Editing an antibody Fv against the antitoxin RelB

The starting design was an antibody Fv modelled on the addiction module antitoxin RelB from Candidatus Peregrinibacteria. Its heavy chain (HC) sat mainly against an acidic, largely helical stretch, and its light chain (LC) covered the neighbouring strands and loops. Every structure and binding outcome here came from computation, not experiment.

Target sequence: MAFRSSAKRDLARIARPLRRTILAACRDVFDDWAIGKPLRGPLSGYRMHRAGVYRILYAVRESASIEIVAIGHRKDIYERVTK

Starting design: VH: QVQLVQSGAEVKKPGSSVKVSCKASGYTSTSRLIHWVRQAPGQGLEWMGWIRPTTGTAQYNEKFKGRVTITADKSTSTAYMELSSLRSEDTAVYYCARYRSLVMYWGQGTTVTVSS VL: DIQMTQSPSSLSASVGDRVTITCKASQNISFFLAWYQQKPGKAPKSLISSASNLASGVPSRFSGSGSGTDFTLTISSLQPEDFATYFCQQAYTPPRTFGQGTKVEIK

Structure prediction before any mutation:
Amino acid sequence: MAFRSSAKRDLARIARPLRRTILAACRDVFDDWAIGKPLRGPLSGYRMHRAGVYRILYAVRESASIEIVAIGHRKDIYERVTK
Amino acid sequence: QVQLVQSGAEVKKPGSSVKVSCKASGYTSTSRLIHWVRQAPGQGLEWMGWIRPTTGTAQYNEKFKGRVTITADKSTSTAYMELSSLRSEDTAVYYCARYRSLVMYWGQGTTVTVSS
Amino acid sequence: DIQMTQSPSSLSASVGDRVTITCKASQNISFFLAWYQQKPGKAPKSLISSASNLASGVPSRFSGSGSGTDFTLTISSLQPEDFATYFCQQAYTPPRTFGQGTKVEIK
């Protein structure tokens, strides 16, 4: 299980009470990656899980390893990852 | 390890409701999602939904939307599944379950029988 | 909803036999397929995740393969404790859906 550098930076910008909630949601993804929805188009190959107004973007490999790629508001994530 | 202990068997009439409980025990019993799955006699398994006990947030299978309510009581480490407007096709064993590292850990099951 | 179809619905086999069970998805689910074992009167038990990853404590005689729409569970040398019903389950998109099951019986 891993956080990409971008996801670590995203977490650092989030206020501490909300950060705790988001980290709990990340743990749920590591336990059960199927709770997020698969994405299509430019974000194909990624999955997205909602944590309040925030989104957790992640990838799942065949080895069952999970990498958190980005965390943020859905608009911000879409713009950053599709550039 | 975490154990999930469910409430006992129930016999219900059509049109009524049932509420099944699932008590978690162990180290980390209250912080993880609880899933509900049912199995009709001689049939496959059917996912009903999950709840995040810490926030009360739940996701439901659309098939059951309007009839199922999943709740949790953090103080007792207990999740509940309530199914309303019962029909004979709701006769099944109802399981609670949780994942850890992609492995499901299941309660013992609760038999609900719906008959006139 | 994604439909999961297993074949065969049942089979009879002897201890030591190689057993193969197939699971077909109604649409592409990549490798997001799990296998479960269920004995009578018991809850299901996880065997395999992500099509081919054995759950902790599952004997190496169990293996899974496939991707896309066609998946296979293989038991290389059937043991007495392996007589059970086996289910596949897609975990690609909600609602998570299961195959109807394959009952493996003593010949």

Numbering is sequential along each chain, with no antibody scheme applied. Residues marked HC or LC are the binder's, and all others are the target's.

Three arginines formed salt bridges: HC Arg52 with Asp28, HC Arg32 with Asp31, and LC Arg96 with Asp32, which also hydrogen-bonded to HC His35. Next door, Trp33 was surrounded by HC Leu102, LC Phe32 and LC Ala91. Each design was compared with the best so far, called the working design.

The first design carried LC R96E, and predicted affinity fell sharply. LC Arg96, in CDR-L3, had paired with Asp32 and rested against Ala34. The variant could not be placed reliably on the target. Glutamate probably replaced an attraction with repulsion between two carboxylates, so the arginine stayed.

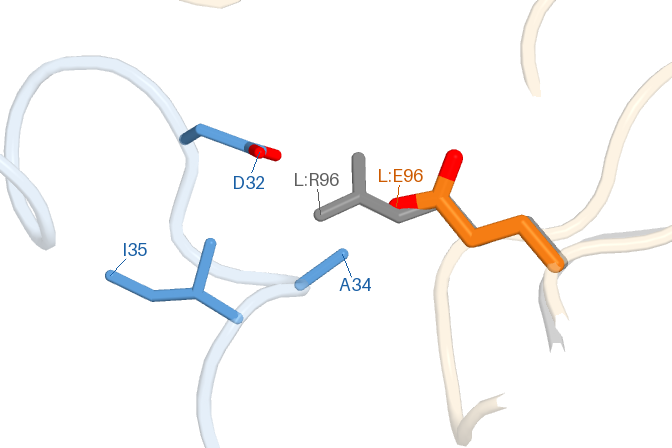
LC R96E laid onto the earlier pose near Asp32, Ala34 and Ile35, with the old side chain gray, the new one orange and target residues blue. In every panel, a dashed line is a polar contact in that particular model; a bond that most other predictions lack is treated as absent in the text.

LC F31I with LC S50N left predicted affinity about the same. LC Phe31 in CDR-L1 had lain across Val60, Arg61 and Glu62, whereas isoleucine found no consistent partner. In CDR-L2, asparagine leaned on Trp33, which serine had only grazed. LC Phe32 gained contact with Ala34, while the HC His35 hydrogen bond and two other contacts disappeared. Gains and losses may have cancelled, and neither edit was kept.

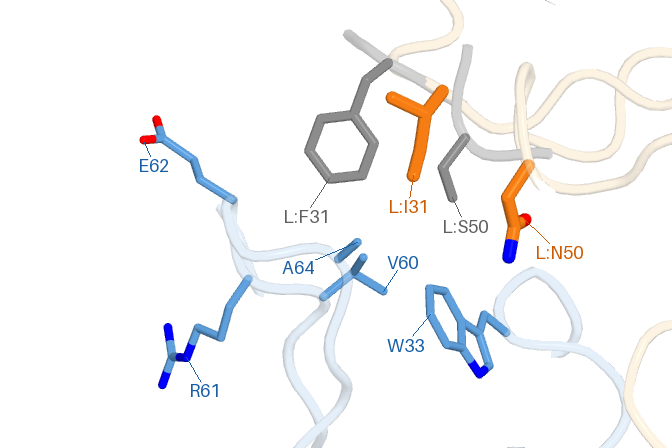
LC F31I and LC S50N beside Trp33, Val60, Arg61, Glu62 and Ala64.

For LC A91L, the predicted effect was neutral. The alanine in CDR-L3 had touched Trp33, and leucine met Ala34 instead. The extra bulk apparently just traded one nonpolar contact for another, and the working design was unchanged.

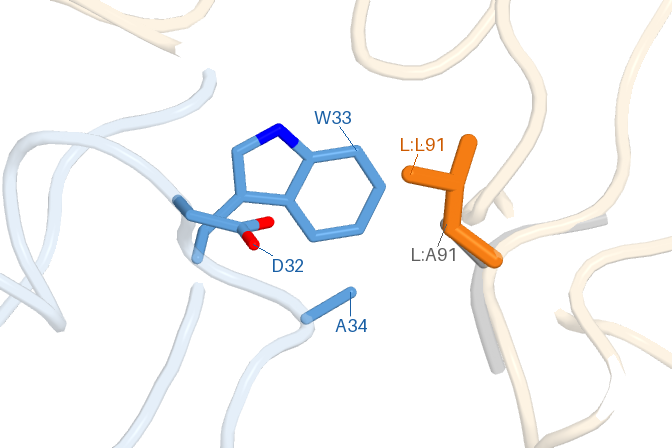
LC A91L near Asp32, Trp33 and Ala34.

HC L102I was predicted to bind about as tightly as the working design. Like leucine, isoleucine at this CDR-H3 position touched Trp33 and Ala64 and made a main-chain hydrogen bond with the backbone of Asp31. Moving the branch point seemed to matter little, and leucine remained.

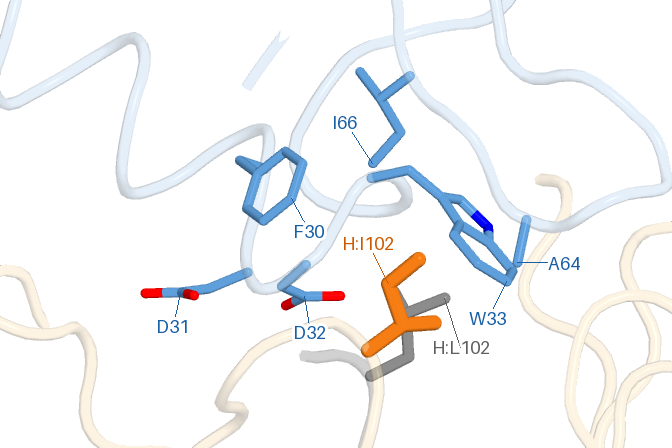
HC L102I among Phe30, Asp31, Trp33, Ala64 and Ile66.

With HC S31T, predicted affinity held steady. Serine and threonine both only brushed Asp28 from CDR-H1, so the added methyl group presumably had little to engage. The edit was not carried forward.

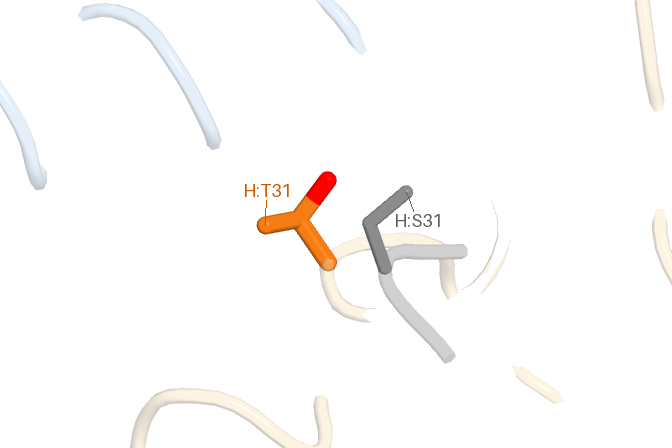
HC S31T, with no target residue close enough to be drawn.

The pair HC L33H and HC L102F was predicted to weaken binding. In CDR-H1, histidine kept leucine's contact with Ile35 but exchanged Asp28 for Asp32. Phenylalanine reached further than HC Leu102 had, adding Val60, Ser65 and Ile66. However, both HC 101 and HC 102 lost their backbone hydrogen bonds to Asp31. The ring may have pushed CDR-H3 out of position, though the histidine could also have been responsible. Both were dropped.

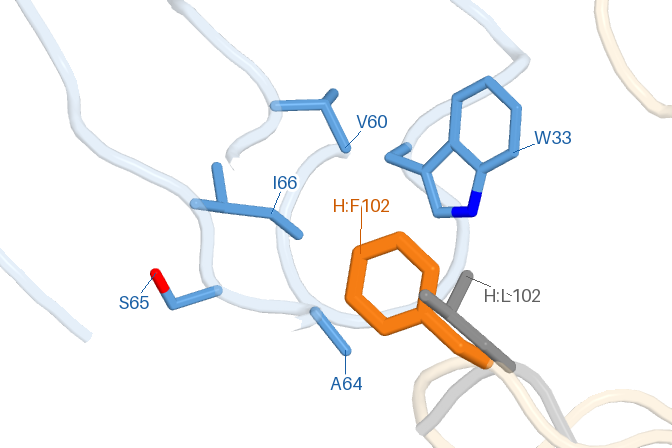
HC L102F near Trp33, Val60, Ala64, Ser65 and Ile66, with the old binder laid onto the new pose.

Combining HC S31D and HC S101F made little difference to predicted affinity. Aspartate stayed at the fringe, skimming Ala24 and Arg27. Phenylalanine in CDR-H3 retained serine's hydrogen bond to Asp31, which came from the binder's backbone and so needed no particular side chain. Elsewhere, HC Arg52 gained contact with Ala24, while the hydrogen bonds to His49 and Asp32 were lost. The pair was not adopted.

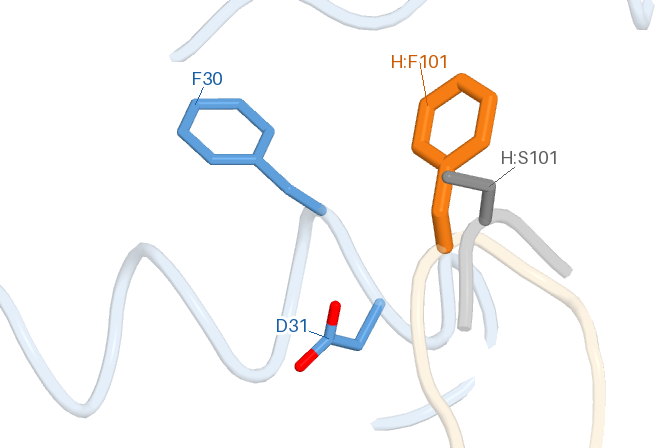
HC S101F next to Phe30 and Asp31.

HC L33D together with HC Y99Q was predicted to bind far more weakly. HC Leu33 had covered Asp28 and Ile35, and HC Tyr99 in CDR-H3 had lain against Asp31 and Asp32. No dependable pose emerged for the variant. A new carboxylate beside Asp28 was a plausible cause, but the aromatic ring was lost at the same time. Both original residues stayed.

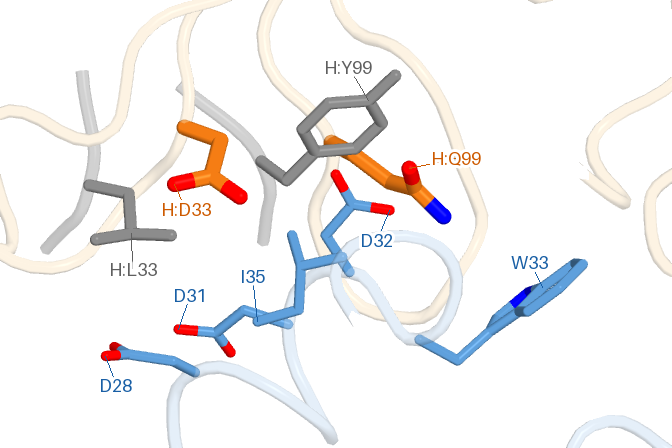
HC Y99Q and HC L33D around Asp28, Asp31, Asp32, Trp33 and Ile35.

For HC W50H plus LC F32D, the predicted effect was strongly negative. HC Trp50 in CDR-H2 had rested on His49, and LC Phe32 in CDR-L1 on Trp33 and Val60. The modelled complex became too uncertain to read contacts from. Shrinking two aromatics and putting a charge against a nonpolar patch likely cost too much packing, and the pair was discarded.

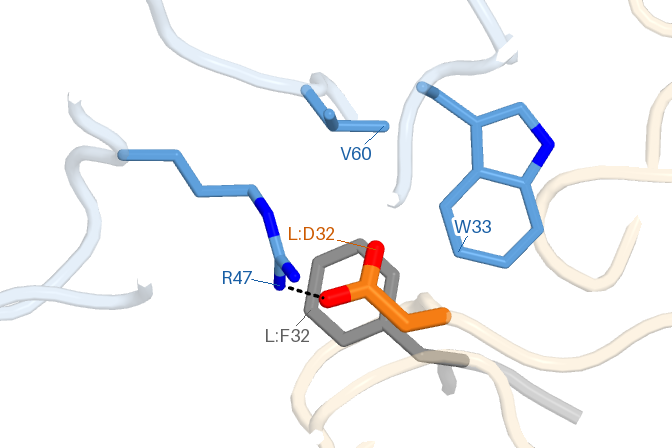
LC F32D facing Trp33, Arg47 and Val60.

With LC F32Y and LC A91Q, predicted affinity rose. Tyrosine preserved the ring contacts with Trp33 and Val60 and also reached Arg47, forming a hydrogen bond. Glutamine hydrogen-bonded to Trp33, which alanine had merely touched. LC Phe31 and LC Ser50 also closed in on Trp33, and the serine bonded to the backbone of Glu62. Adding polar partners while keeping the ring plausibly helped, though the edits' shares could not be separated. This became the working design.

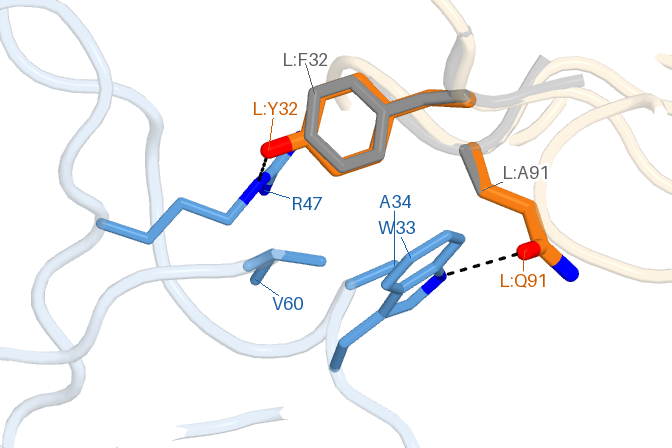
LC F32Y and LC A91Q with Trp33, Ala34, Arg47 and Val60.

Adding HC S101R and LC S50P was predicted to strengthen binding. Arginine only grazed Phe30 and Asp31, without serine's backbone hydrogen bond. Proline gave up the Trp33 contact and the bond to Glu62, and settled against Ala64. HC Tyr99 also lost touch with Asp31, and LC Phe31 with Trp33. These contacts did not explain the gain, although extra positive charge near the aspartates or a stiffer CDR-L2 might have contributed. Both edits were carried forward.

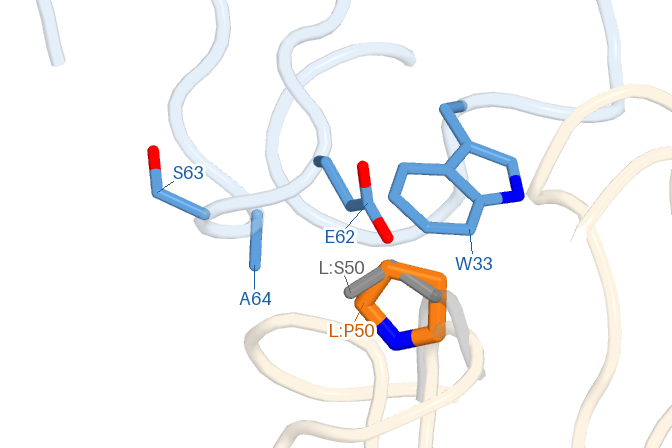
LC S50P beside Trp33, Glu62, Ser63 and Ala64.

After HC R101G, predicted affinity fell. Glycine, like arginine, hardly met the target, but HC Gln-free CDR-H3 contacts shifted nearby: HC Leu102 lost its backbone bond with Asp31. HC Leu33 also left Asp28. Since serine and phenylalanine had been tolerated here, glycine may have made the loop too flexible, in addition to removing the charge. Arginine was retained.

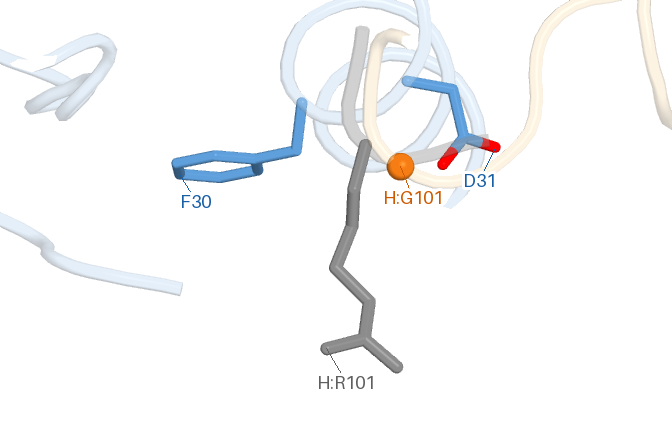
HC R101G near Phe30 and Asp31.

HC Y99Q paired with LC Y32E was predicted to bind more weakly. Glutamine still touched Asp32, as tyrosine had. Glutamate kept contact with Trp33 and formed a salt bridge with Arg47, but no longer reached Val60. The backbone bond with Asp31 moved from HC Leu102 to HC Arg101, which also engaged Phe30, and HC Leu33 lost Asp28. The new salt bridge apparently could not make up for two missing rings, so both tyrosines stayed.

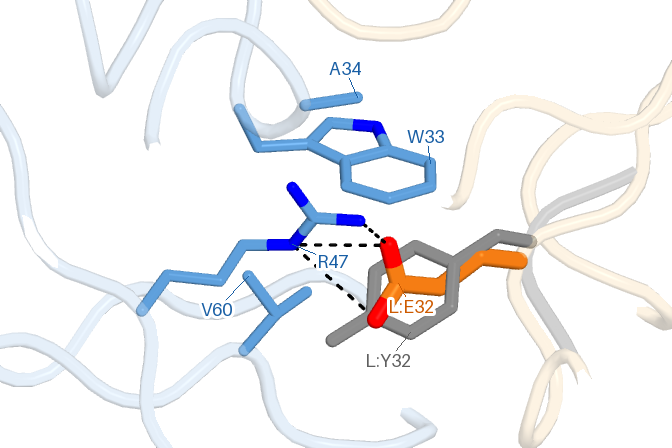
LC Y32E against Trp33, Ala34, Arg47 and Val60.

For HC L102Q, the predicted effect was positive. Glutamine kept leucine's main-chain bond with Asp31 and its Trp33 contact, and traded Ala64 for Asp32. It also hydrogen-bonded to the backbones of Phe30, Asp31 and Trp33. An amide can donate and accept hydrogen bonds, so it probably satisfied backbone groups that leucine, isoleucine and phenylalanine side chains could not. The edit joined the working design.

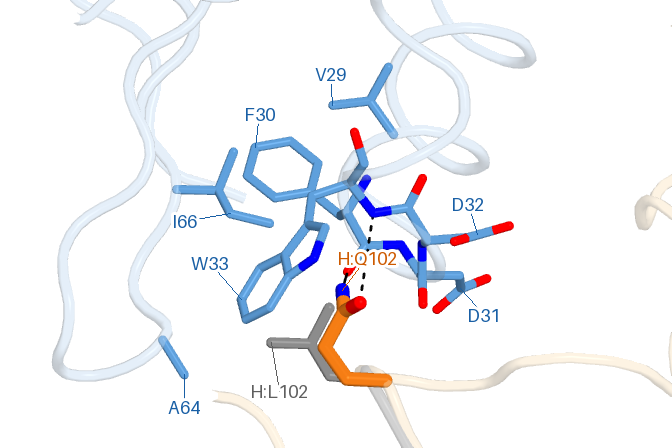
HC L102Q among Phe30, Asp31, Asp32, Trp33 and Ala64.

LC Q91L was predicted to weaken binding. Leucine still touched Trp33 but could not supply glutamine's hydrogen bond, and a new bond from HC Gln102 to Trp33 did not compensate. Since leucine had earlier done no better than alanine, the polar group seemed to matter more than bulk here. Glutamine was kept.

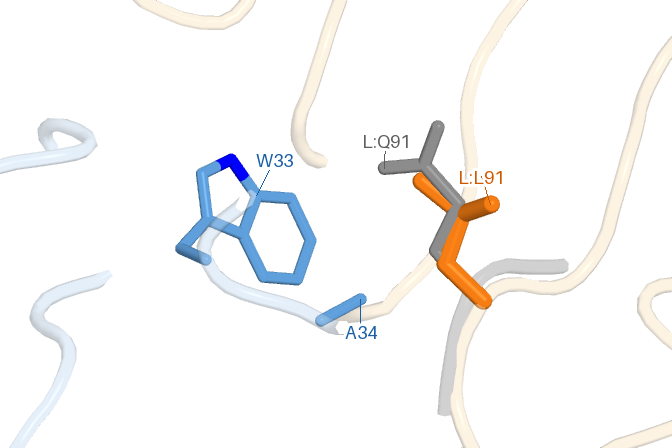
LC Q91L beside Trp33 and Ala34.

The best design overall therefore carried HC S101R and L102Q with LC F32Y, S50P and A91Q. It had a confidently modelled interface and was predicted to bind far more tightly than the start.

Final design: VH: QVQLVQSGAEVKKPGSSVKVSCKASGYTSTSRLIHWVRQAPGQGLEWMGWIRPTTGTAQYNEKFKGRVTITADKSTSTAYMELSSLRSEDTAVYYCARYRRQVMYWGQGTTVTVSS VL: DIQMTQSPSSLSASVGDRVTITCKASQNISFYLAWYQQKPGKAPKSLISPASNLASGVPSRFSGSGSGTDFTLTISSLQPEDFATYFCQQQYTPPRTFGQGTKVEIK

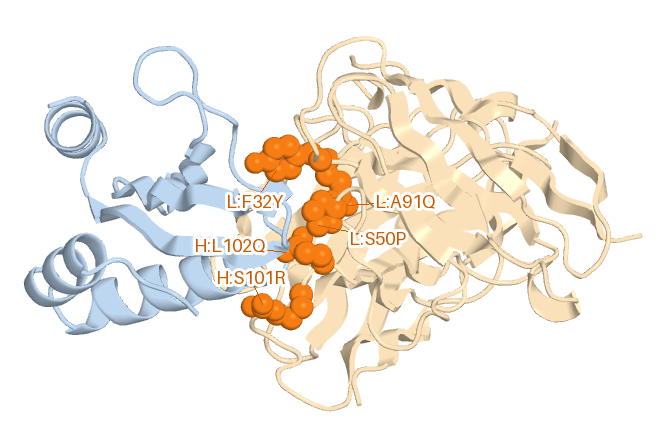
The whole final complex, with the target pale blue, the binder pale orange and the side chains that differ from the start as orange spheres.

For this target, the predictions favored positive charge facing the aspartates. LC Arg96 at Asp32 had the most direct support, while the salt bridges from HC Arg32 and HC Arg52 persisted but were never tested by an edit. Around Trp33, they favored glutamine at HC 102 to bond with the target's backbone, glutamine at LC 91 to bond with the tryptophan, and an aromatic at LC 32 to span Trp33 and Val60. That tyrosine's hydrogen bond to Arg47 did not persist, making its ring the steadier feature.

HC Arg101 and LC Pro50 were favored as a pair. HC Leu33, HC Trp50 and HC Tyr99 looked worth keeping, although each was changed only alongside another edit, while HC 31 tolerated the residues tried. The predictions argued against acid at LC 96 and glycine at HC 101 and, less cleanly, against acids at HC 33 or LC 32 and a bulky ring at HC 102.